The target is a type II toxin-antitoxin system HicB family antitoxin from Paenibacillus, or possibly one domain of it: MQKDIEYYMSLNYTYRFQYVTNDPNYPQGYYFGSFEELDGCHTDAPTVEQLLTDLEEVKRDWLETKLEMGFPVPEPKR

The starting binder is a 121-residue nanobody (VHH): QVQLVESGGGSVQAGGSLRLSCAASGVPVSAYQMGWFRQAPGKQREFVAAIFGRGGFTYYADSVKGRFTITRDNAKNTMYLQMDSLKPEDTAVYYCNALVRDDYGDKTDYWGQGTQVTVSS

Backbone model:
């Protein structure tokens, strides 16, 4: 069975979320999110809804890059 | 190894326009929170504008809304600040900033060396 981009996109990777309020240079606050299993796969956004949308896009980009380069792609543990 | 280099500063009369550039290396401008700050003599550095995340949403300080536009060109790894309808109050050294976070959200700020903008009456 070939593991392609859609296989990995269907896996339940673990989200990490953080609301940032203590940055005096950016007073409106914002959300930061990452995937626990995917090193360097993170972004920020003004709302949780936008963060989740953006995280799916960066996840796809991260996975596509790893697959194209032939690097190992981690899978979430059950 | 992160470097930010501002350019495009100068002198202009009130009502004029300037475009600042911030060329980044060592970080992709699309992956991190990028911003412009300014500091006038004798004042604290203040926020001007920011562009965030993959979606590129933007914030502006109230004092520049409608006059300044922040953009980025991901292919050139460069952020811009278009400044229109300049006022003498906009006179300051302008700094670009990158806020780099690790996977746990711990931040490191990187700053350029600044570019002077002077607006004459």
């Amino acid at each position: 069975m070939q593991k392609d981009i859609e296989y990995y996109m269907s896996l339940n990777y673990t989200y990490r979320f953080q609301y940032v309020t203590n940055d005096p240079n950016y007073p409106q606050g914002y959300y930061f999110g990452s995937f626990e299993e995917l090193d360097g796969c993170h972004t920020d956004a003004p709302t949780v809804e936008q963060l989740l949308t953006d995280l799916e896009e960066v996840k796809r980009d991260w996975l596509e890059t790893k697959l194209e380069m032939g690097f190992p792609v981690p899978e979430p543990k059950r | 190894q992160v470097q930010l280099v501002e350019s495009g500063g100068g002198s202009v009369q009130a009502g004029g326009s300037l475009r600042l550039s911030c060329a980044a290396s060592g970080v992709p401008v699309s992956a991190y929170q990028m911003g412009w700050f300014r500091q006038a003599p004798g004042k604290q550095r203040e926020f001007v504008a920011a562009i965030f995340g993959r979606g590129g949403f933007t914030y502006y300080a109230d004092s520049v809304k409608g006059r300044f536009t922040i953009t980025r060109d991901n292919a050139k790894n460069t952020m811009y600040l278009q400044m229109d309808s300049l006022k003498p109050e906009d006179t300051a050294v302008y700094y670009c900033n990158a806020l780099v976070r690790d996977d746990y959200g711990d931040k490191t700020d990187y700053w350029g060396q600044g570019t002077q903008v002077t607006v004459s009456s």

Numbering is sequential along each chain and follows no antibody scheme. The site spans a target loop carrying Asp23 and Tyr26, strands carrying Tyr30, Phe32, His42 and Asp44, and a helical face with Asp54, Glu57 and Asp61, so it mixes aromatic rings with acidic side chains. No binding measurements enter here: every structure and outcome is a prediction.

## Mutant 1: G55L

Binder Gly55, in CDR2, only grazes target Asp54. With leucine there, predicted affinity is lower than for the starting design, which remains the current lead. No reliable binding pose emerges; the loop may have trouble accommodating a side chain in this arrangement.

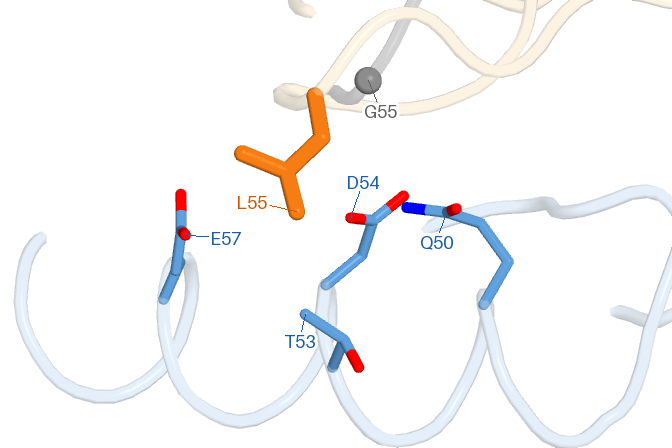
G55L near target Thr53, Asp54 and Glu57, with the old side chain gray, the new one orange and target residues blue. Each close-up shows one of several predicted models, with close polar atoms joined by dashes; the text counts only contacts that most of the models share.

## Mutant 2: G53N and G105D

Binder Gly53 (CDR2) hydrogen-bonds through its backbone to target Asp44, while Gly105 (CDR3) brushes target Gln18 and Phe32. The pair gives lower predicted affinity and no dependable pose. Either glycine could be supplying room or flexibility, and their effects cannot be separated.

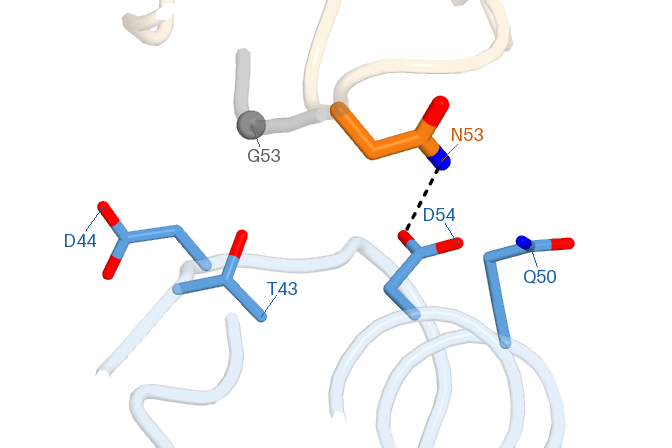
G53N near target Thr43, Asp44 and Asp54.

## Mutant 3: R101P

In CDR3, Arg101 lies against target Val20, Tyr30 and Phe32, hydrogen-bonds to Tyr30 and makes a backbone hydrogen bond to His42. Predicted affinity is lower with proline, and the pose is uncertain. Proline lacks both the long reach and the backbone NH, and either might matter.

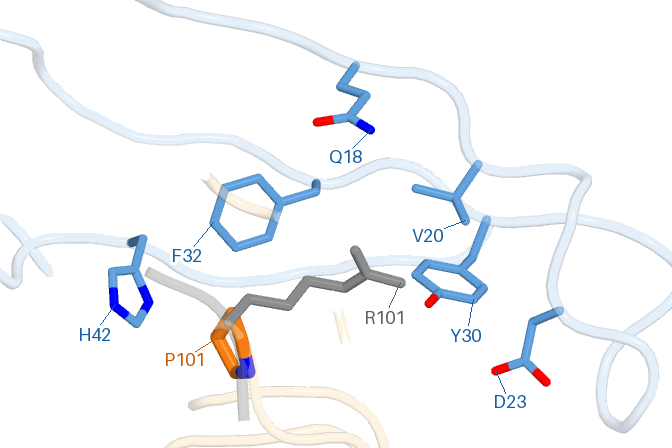
R101P with target Val20, Tyr30, Phe32 and His42.

## Mutant 4: Y59F

The binder's CDR2 Tyr59 rests on target Gln28 and hydrogen-bonds to the backbone of target Gly29. Removing its hydroxyl leaves predicted affinity lower, with no convincing pose. That hydrogen bond may help hold a large ring in place here.

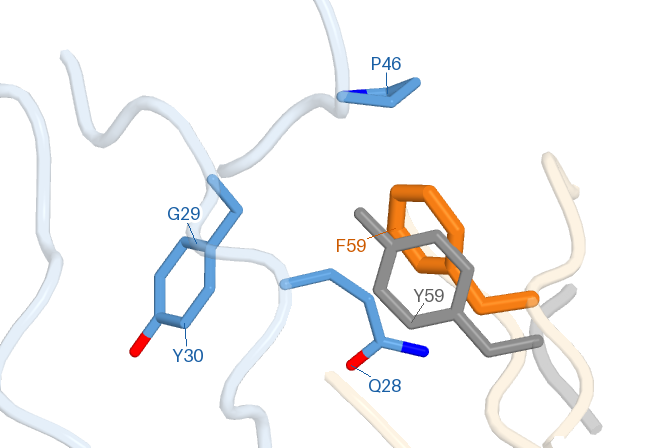
Y59F beside target Gln28 and Gly29.

## Mutant 5: K107R

Lys107 in CDR3 forms a salt bridge with target Asp23. Predicted affinity is about the same with arginine, so the lead keeps lysine. The salt bridge survives, suggesting that either positive side chain serves.

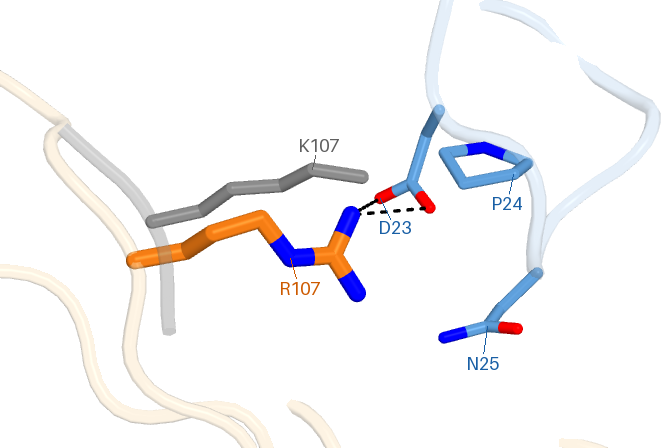
K107R next to target Asp23.

## Mutant 6: R101V

Valine replaces binder Arg101, which spans target Val20, Tyr30 and Phe32. The result is lower predicted affinity, without a trustworthy pose. Valine has a backbone NH, so the trouble may be a side chain too short to cover this patch.

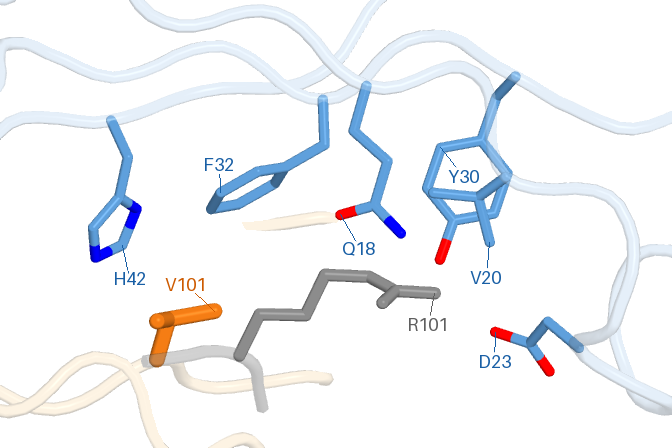
R101V with target Val20, Tyr30, Phe32 and His42.

## Mutant 7: R54Y

Arg54 in CDR2 leans on target Glu57 and Val58 and forms salt bridges with Glu57 and Asp61. Tyrosine leaves predicted affinity essentially unchanged and is not adopted. It contacts target Asp54, Glu57 and Val58, hydrogen-bonds to Asp61 and adds a backbone hydrogen bond to Thr43, plausibly making up for the lost charge pairing.

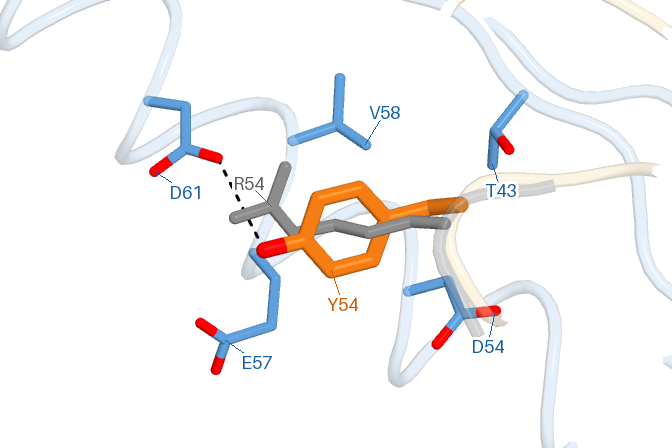
R54Y among target Asp54, Glu57, Val58 and Asp61.

## Mutant 8: R101F

Phenylalanine takes over from binder Arg101 on target Val20, Tyr30 and Phe32. Predicted affinity holds level, and arginine stays in the lead. The ring meets target Tyr30, Phe32 and Asp44, and the backbone bond to His42 persists. Since proline and valine fare worse, a large, flat group seems useful in this pose, even without charge.

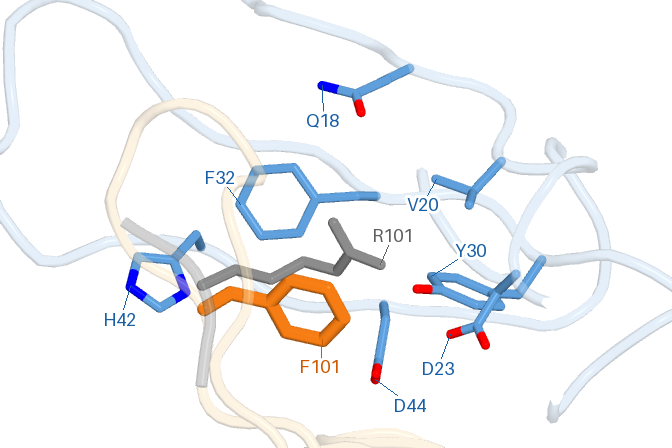
R101F with target Tyr30, Phe32, His42 and Asp44.

## Mutant 9: Q33P and L99N

Gln33 (CDR1) contacts target Tyr26 and Tyr30, hydrogen-bonding to the latter, and Leu99 (CDR3) also touches Tyr26. Together the substitutions make little difference to predicted affinity, and neither is kept. Pro33 contacts both tyrosines and target Asp44, while Asn99 stays on Tyr26 and hydrogen-bonds to target Asp23. Binder Arg101 loses its backbone bond to target His42, so gains and losses may cancel.

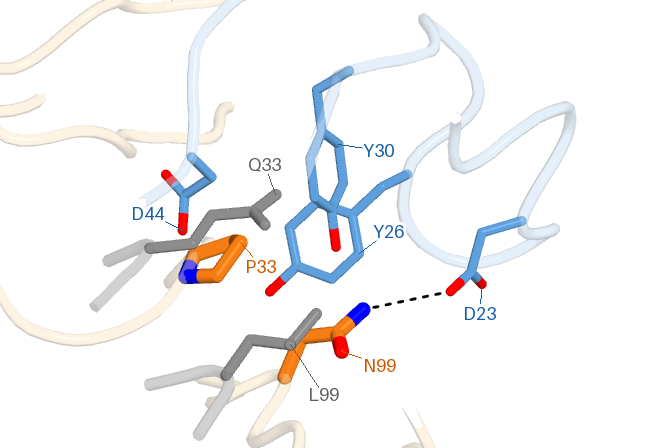
Q33P and L99N near target Asp23, Tyr26, Tyr30 and Asp44.

## Mutant 10: L99K

Binder Leu99, which sits against target Tyr26, becomes lysine. This mutant has lower predicted affinity and no reliable pose. Neutral asparagine is tolerated alongside Q33P, so the cost may come from crowding a long, charged side chain against the ring.

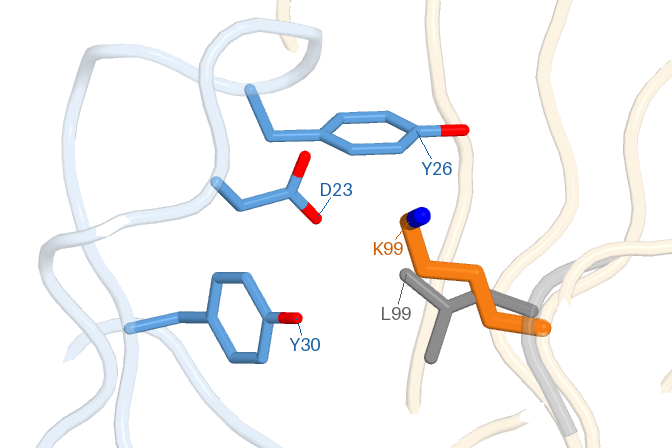
L99K laid onto the earlier design's pose, with target Asp23, Tyr26 and Tyr30.

## Mutant 11: G35I and G55R

Binder Gly35 (CDR1) has only marginal contact with target Tyr26, as does Gly55 with target Asp54. Predicted affinity is lower for the pair, and the placement is uncertain. Added bulk at either position could be responsible.

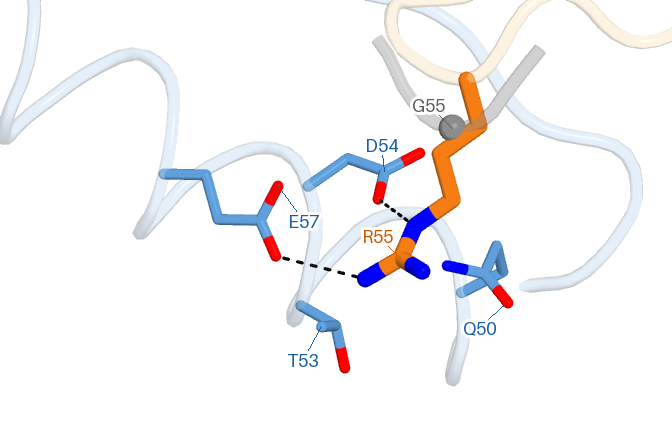
G55R near target Thr53, Asp54 and Glu57.

## Mutant 12: Y59V and D103Y

Binder Tyr59 engages target Gln28 and Gly29. Asp103, in CDR3, hydrogen-bonds with target Ser34 and Gly40 but presses against the like-charged Asp39. With both replaced, predicted affinity is much higher, and this mutant becomes the current lead.

Val59 now touches target Pro46. Tyr103 lies on target Asp39 and Gly40 and makes a backbone hydrogen bond to His42. Elsewhere, binder Gly55 gains a backbone bond to target Asp54, and binder Gln33 loses its bond to target Tyr30. Relief of charge repulsion is a plausible reason, and small valine may permit a fit that phenylalanine does not, but neither substitution is tested alone.

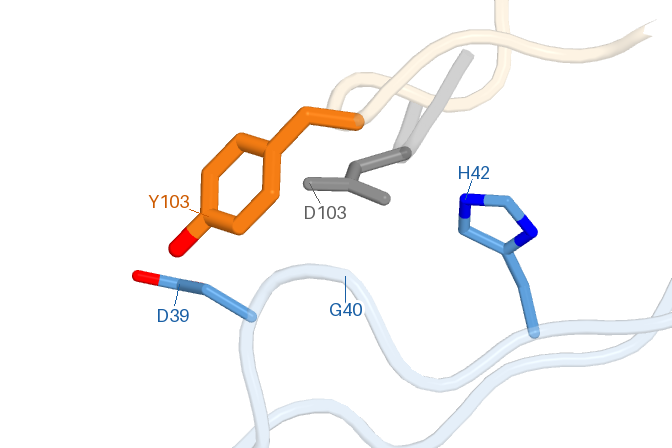
D103Y with target Asp39, Gly40 and His42, the old binder laid onto the new pose.

## Mutant 13: Q33N

In the current lead, binder Gln33 touches target Tyr26 and Tyr30 without hydrogen-bonding to either. Shortening it to asparagine gives higher predicted affinity and a new lead. Asn33 contacts and hydrogen-bonds to target Asp44, so the shorter amide seems better placed to find a partner. Binder Phe52 also picks up target Tyr26, and binder Arg54 gains a backbone bond to target Asp54.

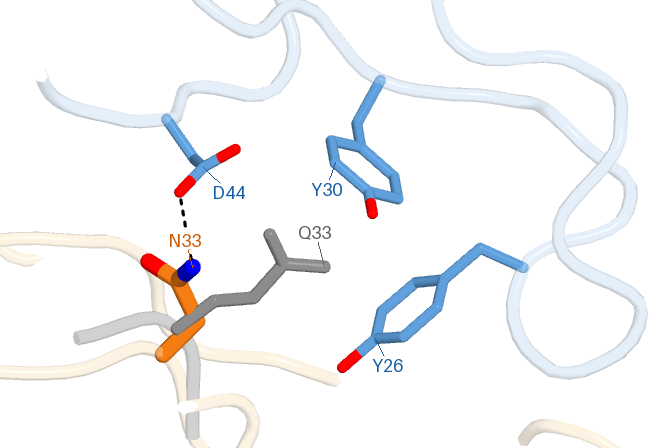
Q33N with target Tyr26, Tyr30 and Asp44.

## Mutant 14: G55L

Binder Gly55 now has a backbone hydrogen bond to target Asp54. Predicted affinity is higher with leucine, which is carried forward. Leu55 keeps that bond and lies along target Thr53, Asp54 and Glu57, though binder Tyr103 loses its backbone bond to target His42. The same substitution is unfavorable in the starting design; the intervening changes have probably positioned CDR2 so that leucine can reach the helix.

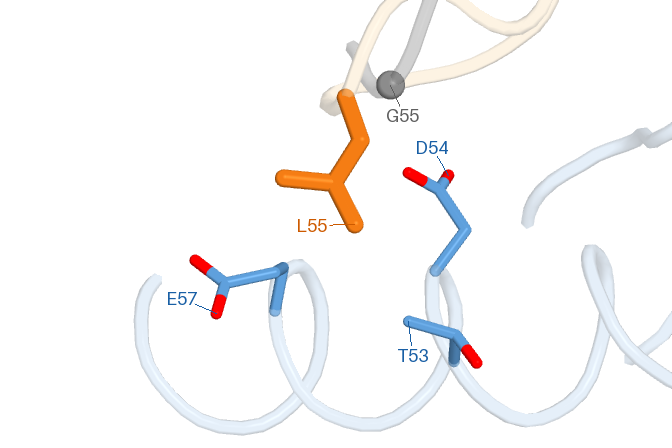
G55L against target Thr53, Asp54 and Glu57.

## Mutant 15: N97S and G105A

Both positions are in CDR3: Asn97 skims target Asn25 and Tyr26, and Gly105 skims target Phe32 and His42. Predicted affinity comes out lower, so the lead stands. Ala105 contacts Phe32 and His42, but Ser97 has no consistent partner and binder Ala50 loses target Tyr26. A looser hold on that tyrosine or a stiffer loop might be the cause.

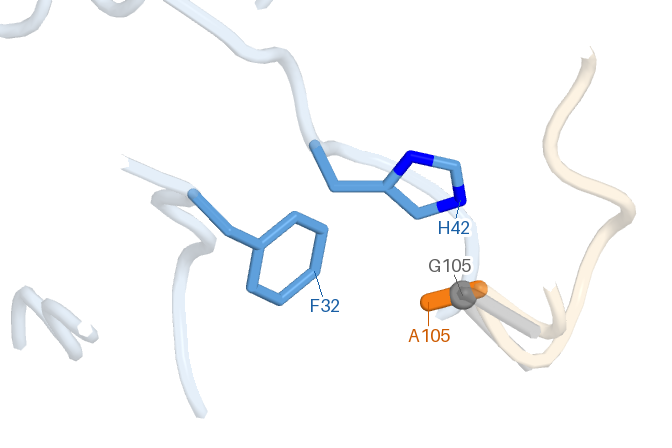
G105A beside target Phe32 and His42.

## Mutant 16: N33K

Binder Asn33 touches and hydrogen-bonds to target Asp44. Lysine here means lower predicted affinity, and asparagine is retained. Lys33 reaches past target Tyr26 and Tyr30 to form a salt bridge with Asp23. That apparently fails to repay the loss of Asp44, perhaps because binder Lys107 already pairs with Asp23.

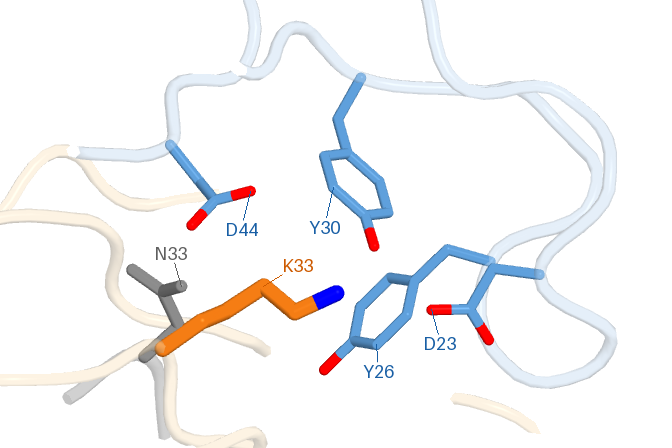
N33K with target Asp23, Tyr26, Tyr30 and Asp44.

## Mutant 17: R101Y and K107I

Binder Arg101 now rests on target Phe32 and forms a salt bridge with Asp44, while binder Lys107 pairs with target Asp23. Predicted affinity is far lower for the double mutant, which has no credible pose. Removing two positive charges that face acidic partners is a likely reason, though their shares are unknown.

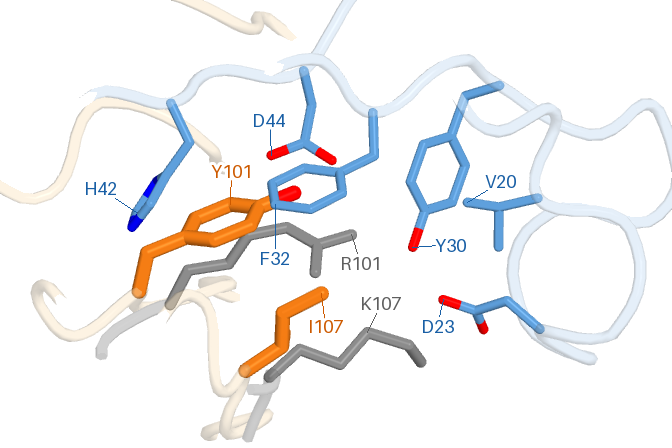
R101Y and K107I laid onto the earlier design's pose, with target Asp23, Phe32 and Asp44.

## Mutant 18: R101Q

Glutamine alone replaces binder Arg101, the partner of target Phe32 and Asp44. This single substitution makes predicted affinity much lower and leaves no reliable pose. Glutamine offers neither the charge nor the reach of arginine. Phenylalanine is tolerated in the starting design, but that arrangement lacks the Asp44 salt bridge, so the charge may matter more now.

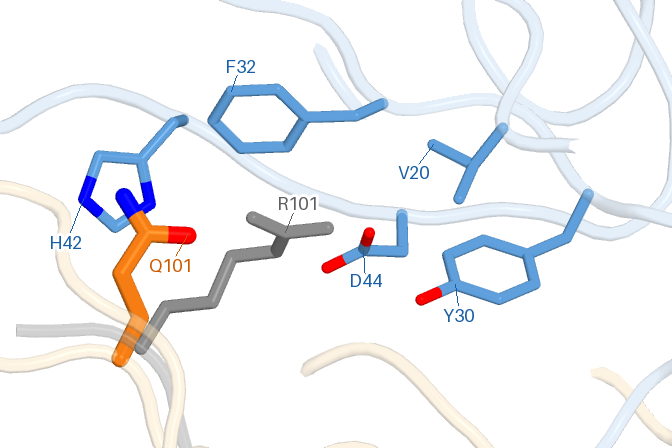
R101Q laid onto the earlier design's pose, with target Phe32, His42 and Asp44.

## What this target wants from a binder

The best design is mutant 14, carrying Q33N, G55L, Y59V and D103Y. Its modelled interface is confident, and its predicted affinity is much higher than the starting design's.

Its sequence is: QVQLVESGGGSVQAGGSLRLSCAASGVPVSAYNMGWFRQAPGKQREFVAAIFGRLGFTVYADSVKGRFTITRDNAKNTMYLQMDSLKPEDTAVYYCNALVRDYYGDKTDYWGQGTQVTVSS

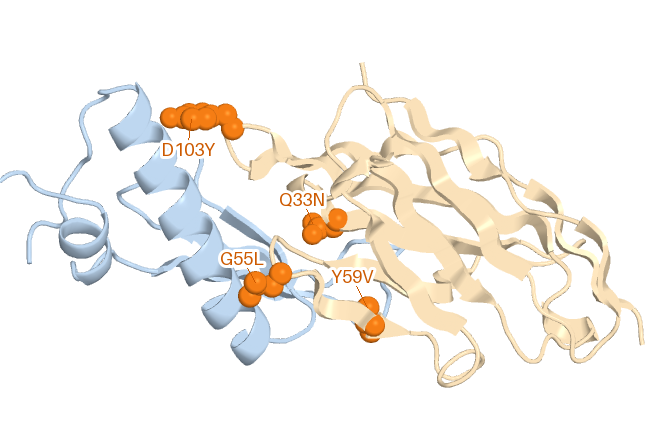
The final complex, with the target pale blue, the binder pale orange and side chains that differ from the start as orange spheres.

The predictions favor meeting target Asp44 with a short amide at binder position 33 and arginine at 101, which also covers target Phe32. Target Asp23 suits lysine or arginine at 107. Along the target helix, the preference is for a large hydrogen-bond donor at 54, arginine or tyrosine, and for leucine at 55 once the loop is suitably placed. Valine at 59, on target Pro46, and tyrosine at 103, over target Asp39 and Gly40, are favored as a pair. Binder Phe37, Phe47, Ala50, Phe52 and Leu99 supply nonpolar contact with target Tyr26 and Tyr30.

The predictions argue against proline, valine or glutamine at 101, lysine at 33 or 99, phenylalanine at 59, and probably an acid facing target Asp39. Replacing binder glycines 35, 53 and 105 also warrants caution, although each is tested only alongside another substitution.